# Mutating a minibinder against the putative phosphohistidine phosphatase SixA

Target, SixA from Ignavibacteriota: MKKLFLIRHAKSSWDNPGLTDMERPLNKRGERDAPFMARLIKEKGIEPDLIISSPAKRAFDTALVFASIYGKNEEDIIVEDRIYEAGMRELSLVVEDIDDRFESVFLFGHNPGLTNFANLLGSEYLDNMPTCSIVGIGLNVDSWKNIERGKGKTFLFEYPKKYF

Starting minibinder, 91 residues: MKKKLTKKEVDKILKSIAKMALKAKDSGEIDDDYMEFLMDRATFYIHQDVNSGGGPDIADSLEDDFSKHPLYKKNPKFRKLFKEILKEFLQ

Modelled complex:
């Protein structure tokens, strides 16, 4: 069984509106939430064998915090340009391209695409994925190329406000 | 004929939208969560046009999403802000 973990970037800063959207960093709340959420799922026994992130600073920095908690580093994160502000069709293509040797994948991205994609694949309806939320979807497929609408089982939905 | 936006034009429009939304947040017209909703949707729809090579009318998509959001319907000044934002996309 393949497992896909959709992770919305942690809360970002609006302190510098002169930055491009790509450059916008995490805020203080996001810096608190990211390590907390990473530890939470690690304590649940969830382990990634592939980490994929949008190039946007807020997503990549969230992924970097997760990677650090798992004893990994920056070069262990695959930057995938197609995730940046992707809709669910583009996200499907990204996931379909994943090498089949990977069984447990963390994908860091953005709304509304992530929420829509979780609802496309999974078995649970989500009204919204909050910042730094994690949706885990089990996929009973031998190849990532064979993912299908509505065939996944949503088995995890965690977010910071559950705990704060 | 509809104009396709360059990456530079996209960045400029998004910065303008962010500055307008921050003004509304600083004045108390919208909160942090609403600003995040606004910016997520504006960013997403503007990039749909770039990524899809001439997709649906961005202004219609933004109007539909914002008109359904409870804070948008409760805030007449936000409707004015939304219309000013749409000028950045349209002729």

The site on the target combines a loop tryptophan, Trp14, a positively charged pair, Arg8 and Lys11, and a patch formed by Tyr84, Glu85, Gly87 and Pro112. The binder meets it with its first two helices. Every structure and binding outcome here is predicted from a modelled interface, not measured.

Each trial mutates the best binder so far, called the baseline.

## Asp11 to Asn, Met20 to Trp, Met35 to Phe

Asp11 rests on target Thr20 and Met35 on target Trp14, while Met20 has no lasting contact, so what do these mutations do?

Predicted binding is weaker. Asn11 and Phe35 keep the same partners, but binder Asp33 loses its salt bridge to target Lys11, which may contribute.

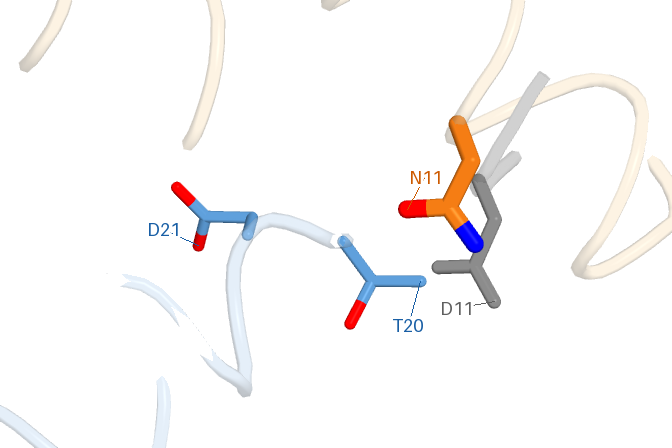
Asp11 to Asn near target Thr20 and Asp21, with the old side chain gray, the new one orange and target residues blue. In every panel, a dashed line is a polar contact in that particular model; only those that persist from model to model count as bonds in the text.

## Arg41 to Asn, His47 to Phe

What follows from replacing Arg41, which lies against target Pro112, and His47, which meets target Tyr84 and Glu85?

The modelled interaction gets weaker. Phe47 keeps both partners, but Asn41 hardly reaches the proline, suggesting that arginine's length supplies useful packing.

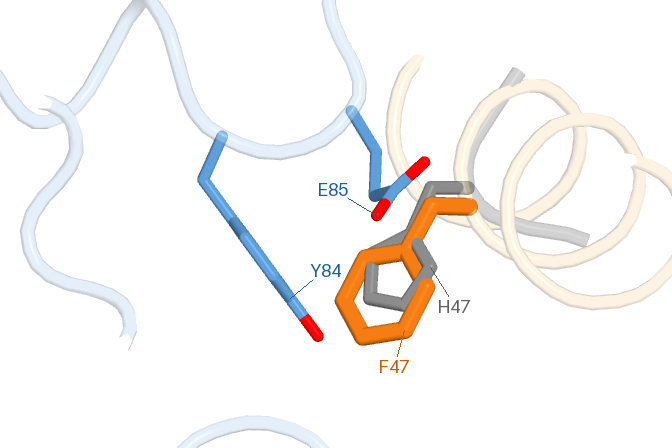
His47 to Phe beside target Tyr84 and Glu85.

## Leu22 to Val, Met35 to Phe, Ser61 to Lys

Does it matter if Leu22 and Met35, both against target Trp14, change along with Ser61, off the interface in helix 3?

Predicted binding is about the same, and the baseline stays. Phe35 lies against the tryptophan, while the shorter Val22 only grazes it. A gain and a loss may be cancelling.

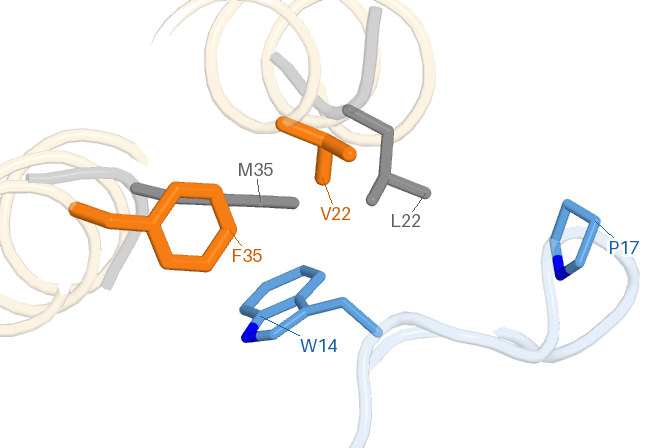
Leu22 to Val and Met35 to Phe near target Trp14 and Pro17.

## Asp33 to Ile, Arg41 to Ile

Can isoleucine replace both Asp33, salt-bridged to target Lys11, and Arg41, set against target Pro112?

The pair is predicted to destabilize the complex greatly, and the binder cannot be placed reliably. Losing a charge pair and arginine's reach together is a plausible cause.

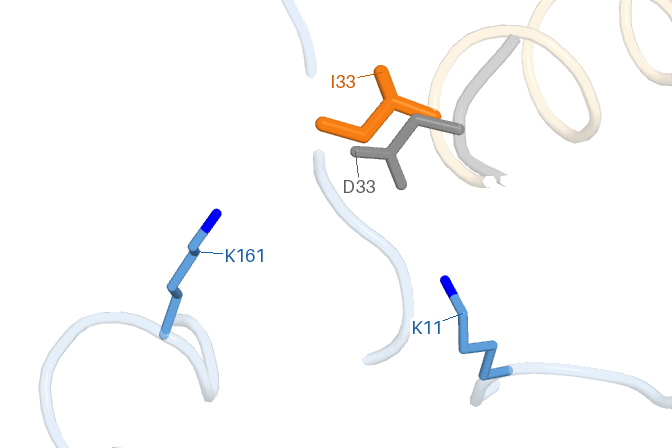
Asp33 to Ile with target Lys11 and Lys161.

## Leu22 to Glu, Phe44 to His

How do more polar residues fare where Leu22 touches target Trp14 and Phe44 covers target Glu85, Gly87 and Pro112?

Predicted binding is far weaker, with no dependable bound structure. The tryptophan and proline rings probably favor nonpolar neighbors, though the two mutations cannot be judged separately.

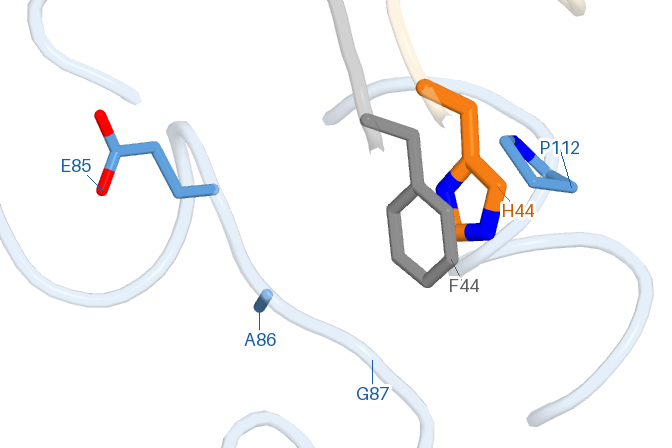
Phe44 to His with target Glu85, Ala86, Gly87 and Pro112.

## Asp40 to Leu, Asn51 to Phe

What happens when Asp40, salt-bridged to target Arg8, and Asn51, which has no regular partner, both turn hydrophobic?

The change is computed to be highly unfavorable, and the binding geometry becomes uncertain. Leucine cannot balance the arginine's charge, a likely cost.

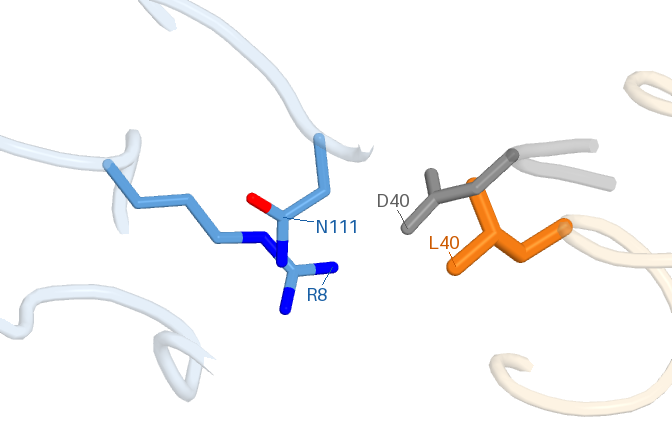
Asp40 to Leu with target Arg8 and Asn111.

## Met35 to Phe, His47 to Phe, Pro56 to Ser

With Met35 on target Trp14, His47 on target Tyr84 and Glu85, and Pro56 in a loop off the interface, how does this combination fare?

Predicted binding is stronger, and all three mutations enter the baseline. Both phenylalanines keep their predecessors' partners. Binder Lys15 moves its backbone hydrogen bond from target Gly18 to Pro17, and binder Asp32 now pairs with target Lys11 in place of Asp33.

The phenyl rings may suit the target's aromatic side chains. Yet each appears in earlier trials without a gain, so no single mutation earns the credit.

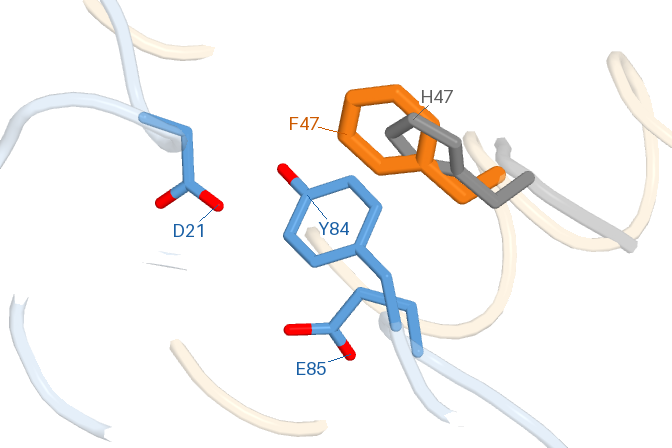
His47 to Phe near target Asp21, Tyr84 and Glu85.

## Leu22 to Lys, Asp32 to Gln, Phe47 to Tyr

What comes of altering Leu22 on target Trp14, Asp32 at target Lys11, and Phe47 on target Tyr84 and Glu85?

The modelled interaction gets weaker, and the binder sits differently. Tyr47 hydrogen-bonds to target Glu85 and meets Pro112, but Lys22 leaves the tryptophan and Gln32 makes no salt bridge. Those losses seem to outweigh the new bond.

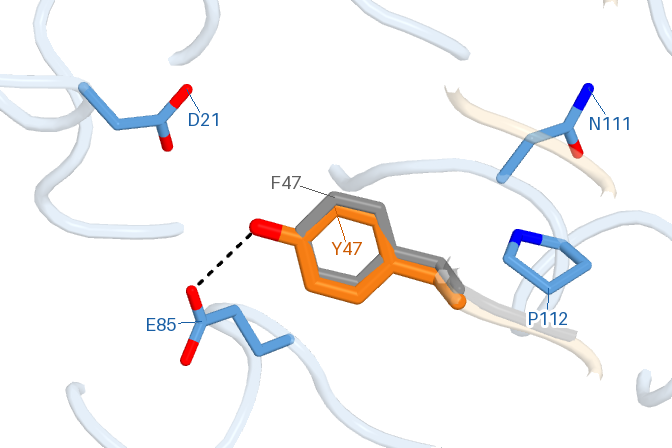
Phe47 to Tyr near target Glu85 and Pro112, with the old binder laid onto the new pose.

## Asp40 to Asn, Arg41 to Leu, Phe44 to Leu

How does helix 2 respond to replacing Asp40 at target Arg8 and Asn111, along with Arg41 and Phe44 around target Pro112?

Predicted binding is much weaker, and no trustworthy arrangement emerges. Asparagine lacks aspartate's charge and leucine lacks phenylalanine's flat face, and either loss could matter.

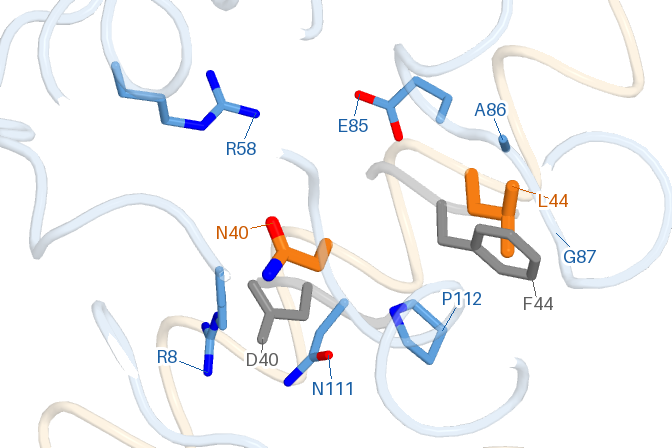
Phe44 to Leu and Asp40 to Asn with target Arg8, Glu85, Asn111 and Pro112.

## Lys15 to Arg, Leu22 to Val, Met39 to Leu

Lys15 hydrogen-bonds to the backbone of target Pro17, and Leu22 and Met39 touch target Trp14, so what do chemically similar replacements do?

They are computed to be very unfavorable. Leu39 still meets the tryptophan, but Arg15 and Val22 only brush the target. The binder shifts, gaining contacts through its Asn51 while its Asp32 and Glu36 lose salt bridges to target Lys11 and Arg8, respectively. Shape apparently matters even within a chemical class.

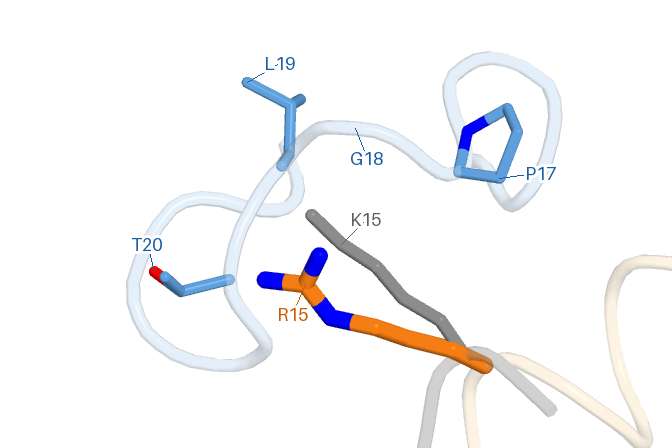
Lys15 to Arg beside target Pro17, Gly18, Leu19 and Thr20.

## Ala18 to Gly, Asp40 to Leu, Phe44 to Leu

What if Ala18 on target Trp14, Asp40 at target Arg8 and Phe44 on the target's Pro112 patch change together?

The modelled interaction gets far weaker, leaving the binder's position unclear. Removing a methyl group, a charge and a ring probably loosens several parts of the interface, and glycine may also unsettle helix 1.

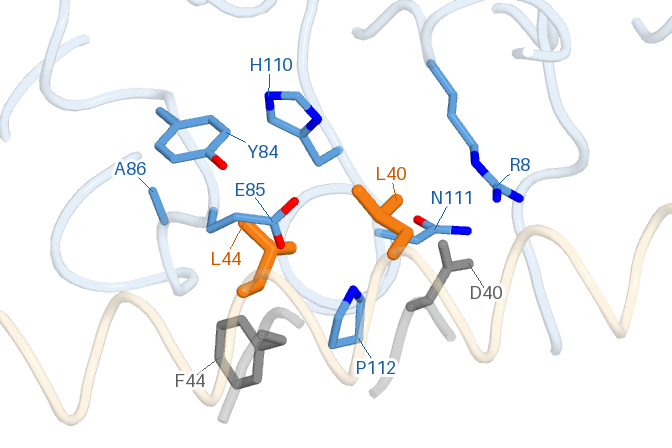
Phe44 to Leu and Asp40 to Leu, laid onto the earlier pose near target Arg8, Glu85 and Pro112.

## Lys3 to Arg, Asp11 to Asn, Arg41 to Asn

Where does mutating Lys3, off the interface, Asp11, on target Thr20, and Arg41, on target Pro112, lead?

The set is predicted to destabilize the complex. Asn11 adds a hydrogen bond to the backbone of target Asp21, but Asn41 again scarcely meets the proline, which may cost more.

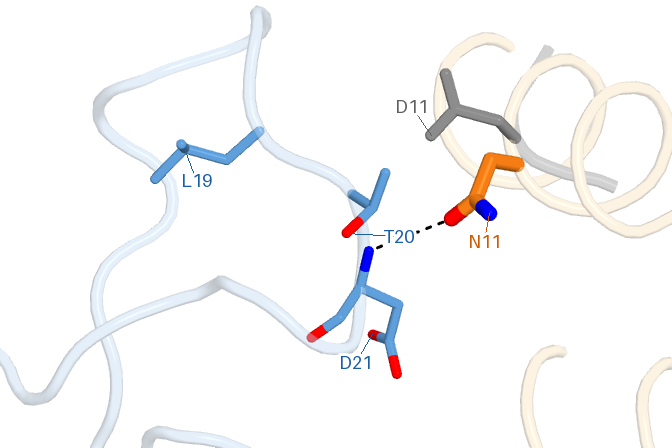
Asp11 to Asn beside target Leu19, Thr20 and Asp21.

## Phe35 to Leu, Glu36 to Ile, Asp40 to Glu

Given that Phe35 touches target Trp14, Glu36 bridges target Arg8 and Lys11, and Asp40 shares that arginine, what is the effect?

Predicted binding is far weaker, and the new contacts cannot be read with confidence. Ile36 cannot form salt bridges, and the longer Glu40 may misplace its charge.

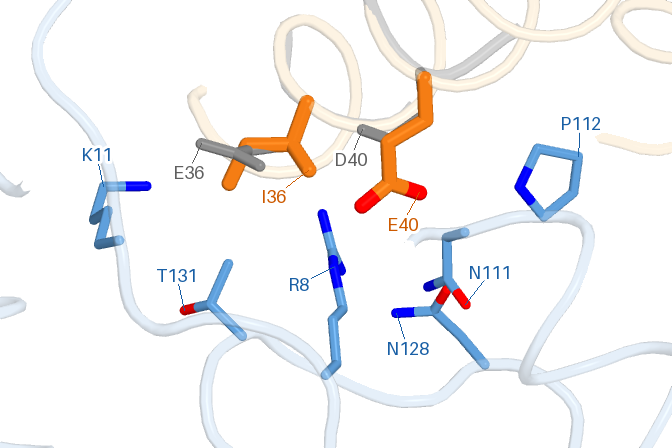
Asp40 to Glu and Glu36 to Ile, laid onto the earlier pose near target Arg8, Lys11 and Asn111.

## Leu14 to Ile, Tyr34 to Thr

Leu14 grazes target Asp21 and Tyr34 has no consistent target contact, so what does replacing them bring?

The pair is predicted to stabilize the complex, and both mutations join the baseline. Ile14 lightly touches target Trp14 and Asp21, while Thr34 stays off the interface. These faint contacts do not explain the gain.

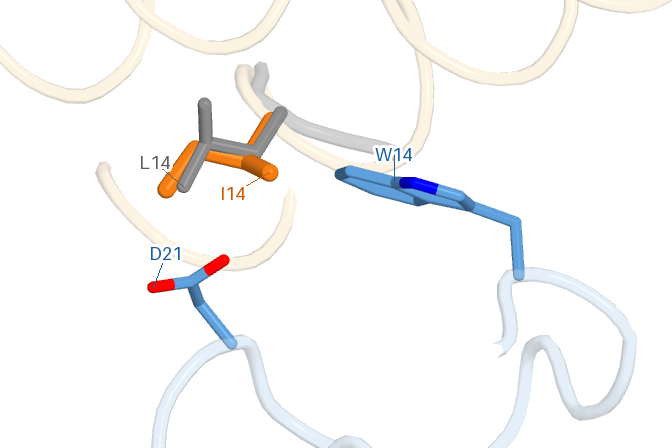
Leu14 to Ile near target Trp14 and Asp21.

## Phe35 to Asp, Glu36 to Lys, Phe44 to Met

What results from exchanging Phe35 on target Trp14, Glu36 at target Arg8 and Lys11, and Phe44 on the target's Pro112 patch?

The modelled interaction gets much weaker, without a credible bound arrangement. Lys36 probably repels the target's basic pair, while the other mutations remove aromatic packing surfaces.

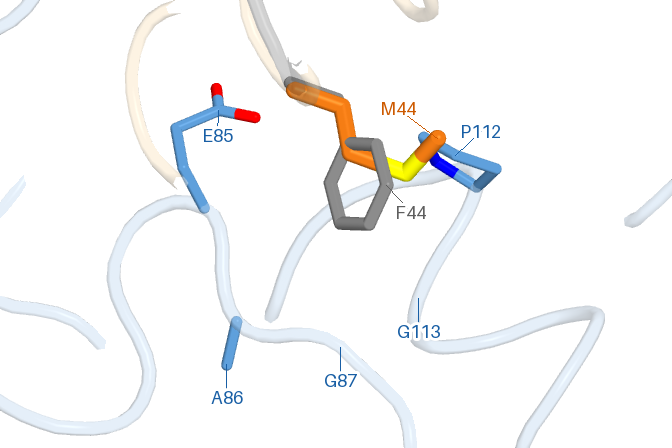
Phe44 to Met, laid onto the earlier pose near target Glu85, Gly87 and Pro112.

## Asp11 to Ser, Asp40 to Ala, Phe44 to Val

Can smaller residues serve where Asp11 brushes target Leu19 and Thr20, Asp40 pairs with target Arg8, and Phe44 covers the target's Pro112 patch?

This trial is computed to be strongly unfavorable, and the binder's placement is unresolved. Alanine offers no charge and valine little reach, which likely matters more than the peripheral serine.

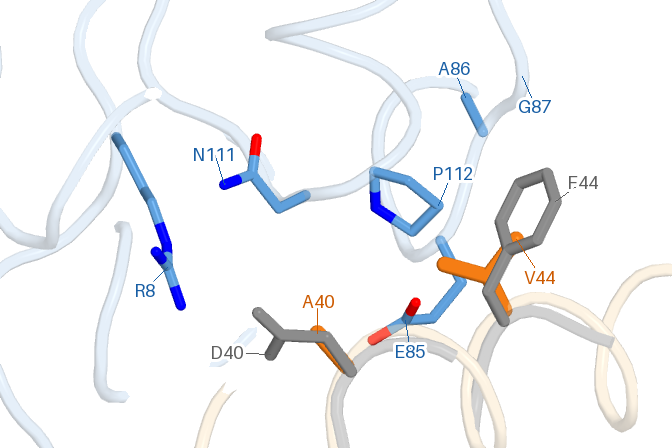
Phe44 to Val and Asp40 to Ala, laid onto the earlier pose near target Arg8, Glu85 and Pro112.

## Glu9 to Asp, Phe37 to Tyr, Ala42 to Val

None of these residues steadily touches the target, so does mutating them make a difference?

Predicted binding is essentially unchanged, and the baseline stays. The new side chains also remain off the interface, perhaps explaining the tolerance. Binder Thr43 gains a hydrogen bond to target Glu85 without evident benefit.

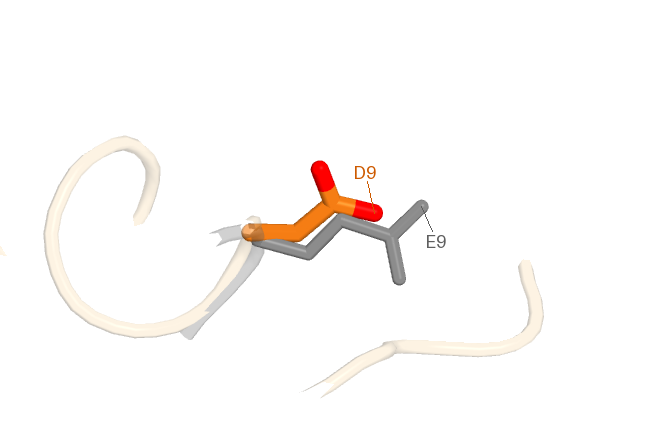
Glu9 to Asp, with no target residue close enough to draw.

## Leu22 to Phe, Glu36 to Asp, Phe47 to Ser

What does resizing Leu22 on target Trp14, Glu36 at target Arg8 and Lys11, and Phe47 on target Tyr84 and Glu85 do?

Predicted binding is much weaker. Phe22 still meets the tryptophan, but Asp36 loses the salt bridge to the arginine and Ser47 loses the tyrosine. Both appear too short, though their effects are not separated.

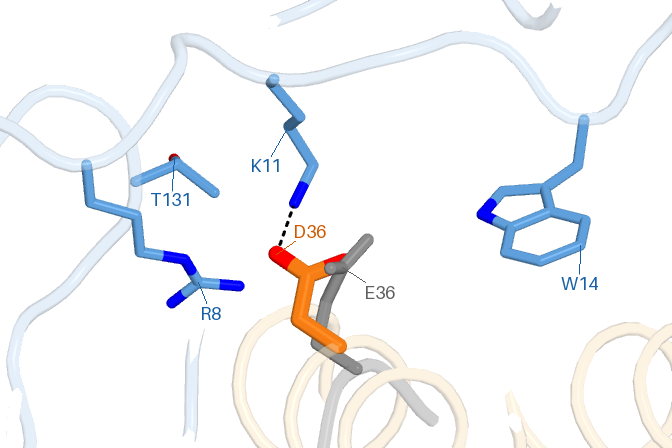
Glu36 to Asp near target Arg8, Lys11, Trp14 and Thr131.

## The final design and what the target wants

The best design carries Leu14 to Ile, Tyr34 to Thr, Met35 to Phe, His47 to Phe and Pro56 to Ser. Its interface is modelled with confidence, and its predicted binding is far stronger than that of the starting design.

Final sequence: MKKKLTKKEVDKIIKSIAKMALKAKDSGEIDDDTFEFLMDRATFYIFQDVNSGGGSDIADSLEDDFSKHPLYKKNPKFRKLFKEILKEFLQ

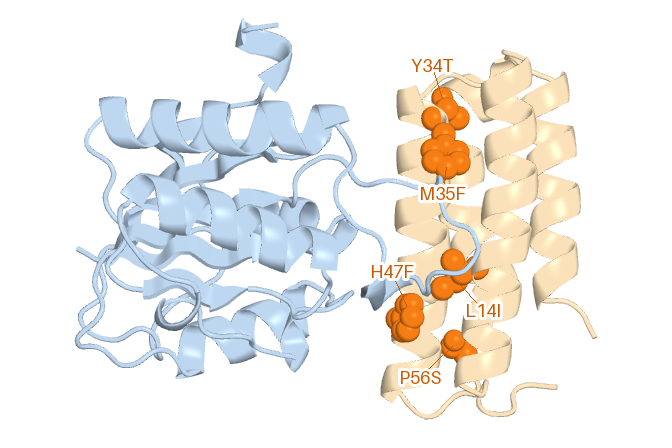
The final complex, with the target pale blue, the binder pale orange and the mutated side chains as orange spheres.

The predictions favor nonpolar side chains around target Trp14, supplied by binder Ala18, Leu22, Phe35 and Met39. Opposite target Arg8 and Lys11, they favor acids of suitable length: binder Asp32 reaches the lysine, Asp40 the arginine and Glu36 both. Farther along helix 2, they favor broad or long side chains, with Phe44 and Arg41 against target Pro112 and Phe47 against target Tyr84 and Glu85. Binder Gln48 adds a hydrogen bond to the backbone of that glutamate.

The predictions argue most against replacing binder Glu36, Asp40 or Phe44. Every trial that does so is computed to be far less favorable, although each includes other mutations. They also discourage shortening binder Arg41 or putting a charge at binder position 22, and they suggest that an added hydrogen bond need not repay lost packing or a lost salt bridge.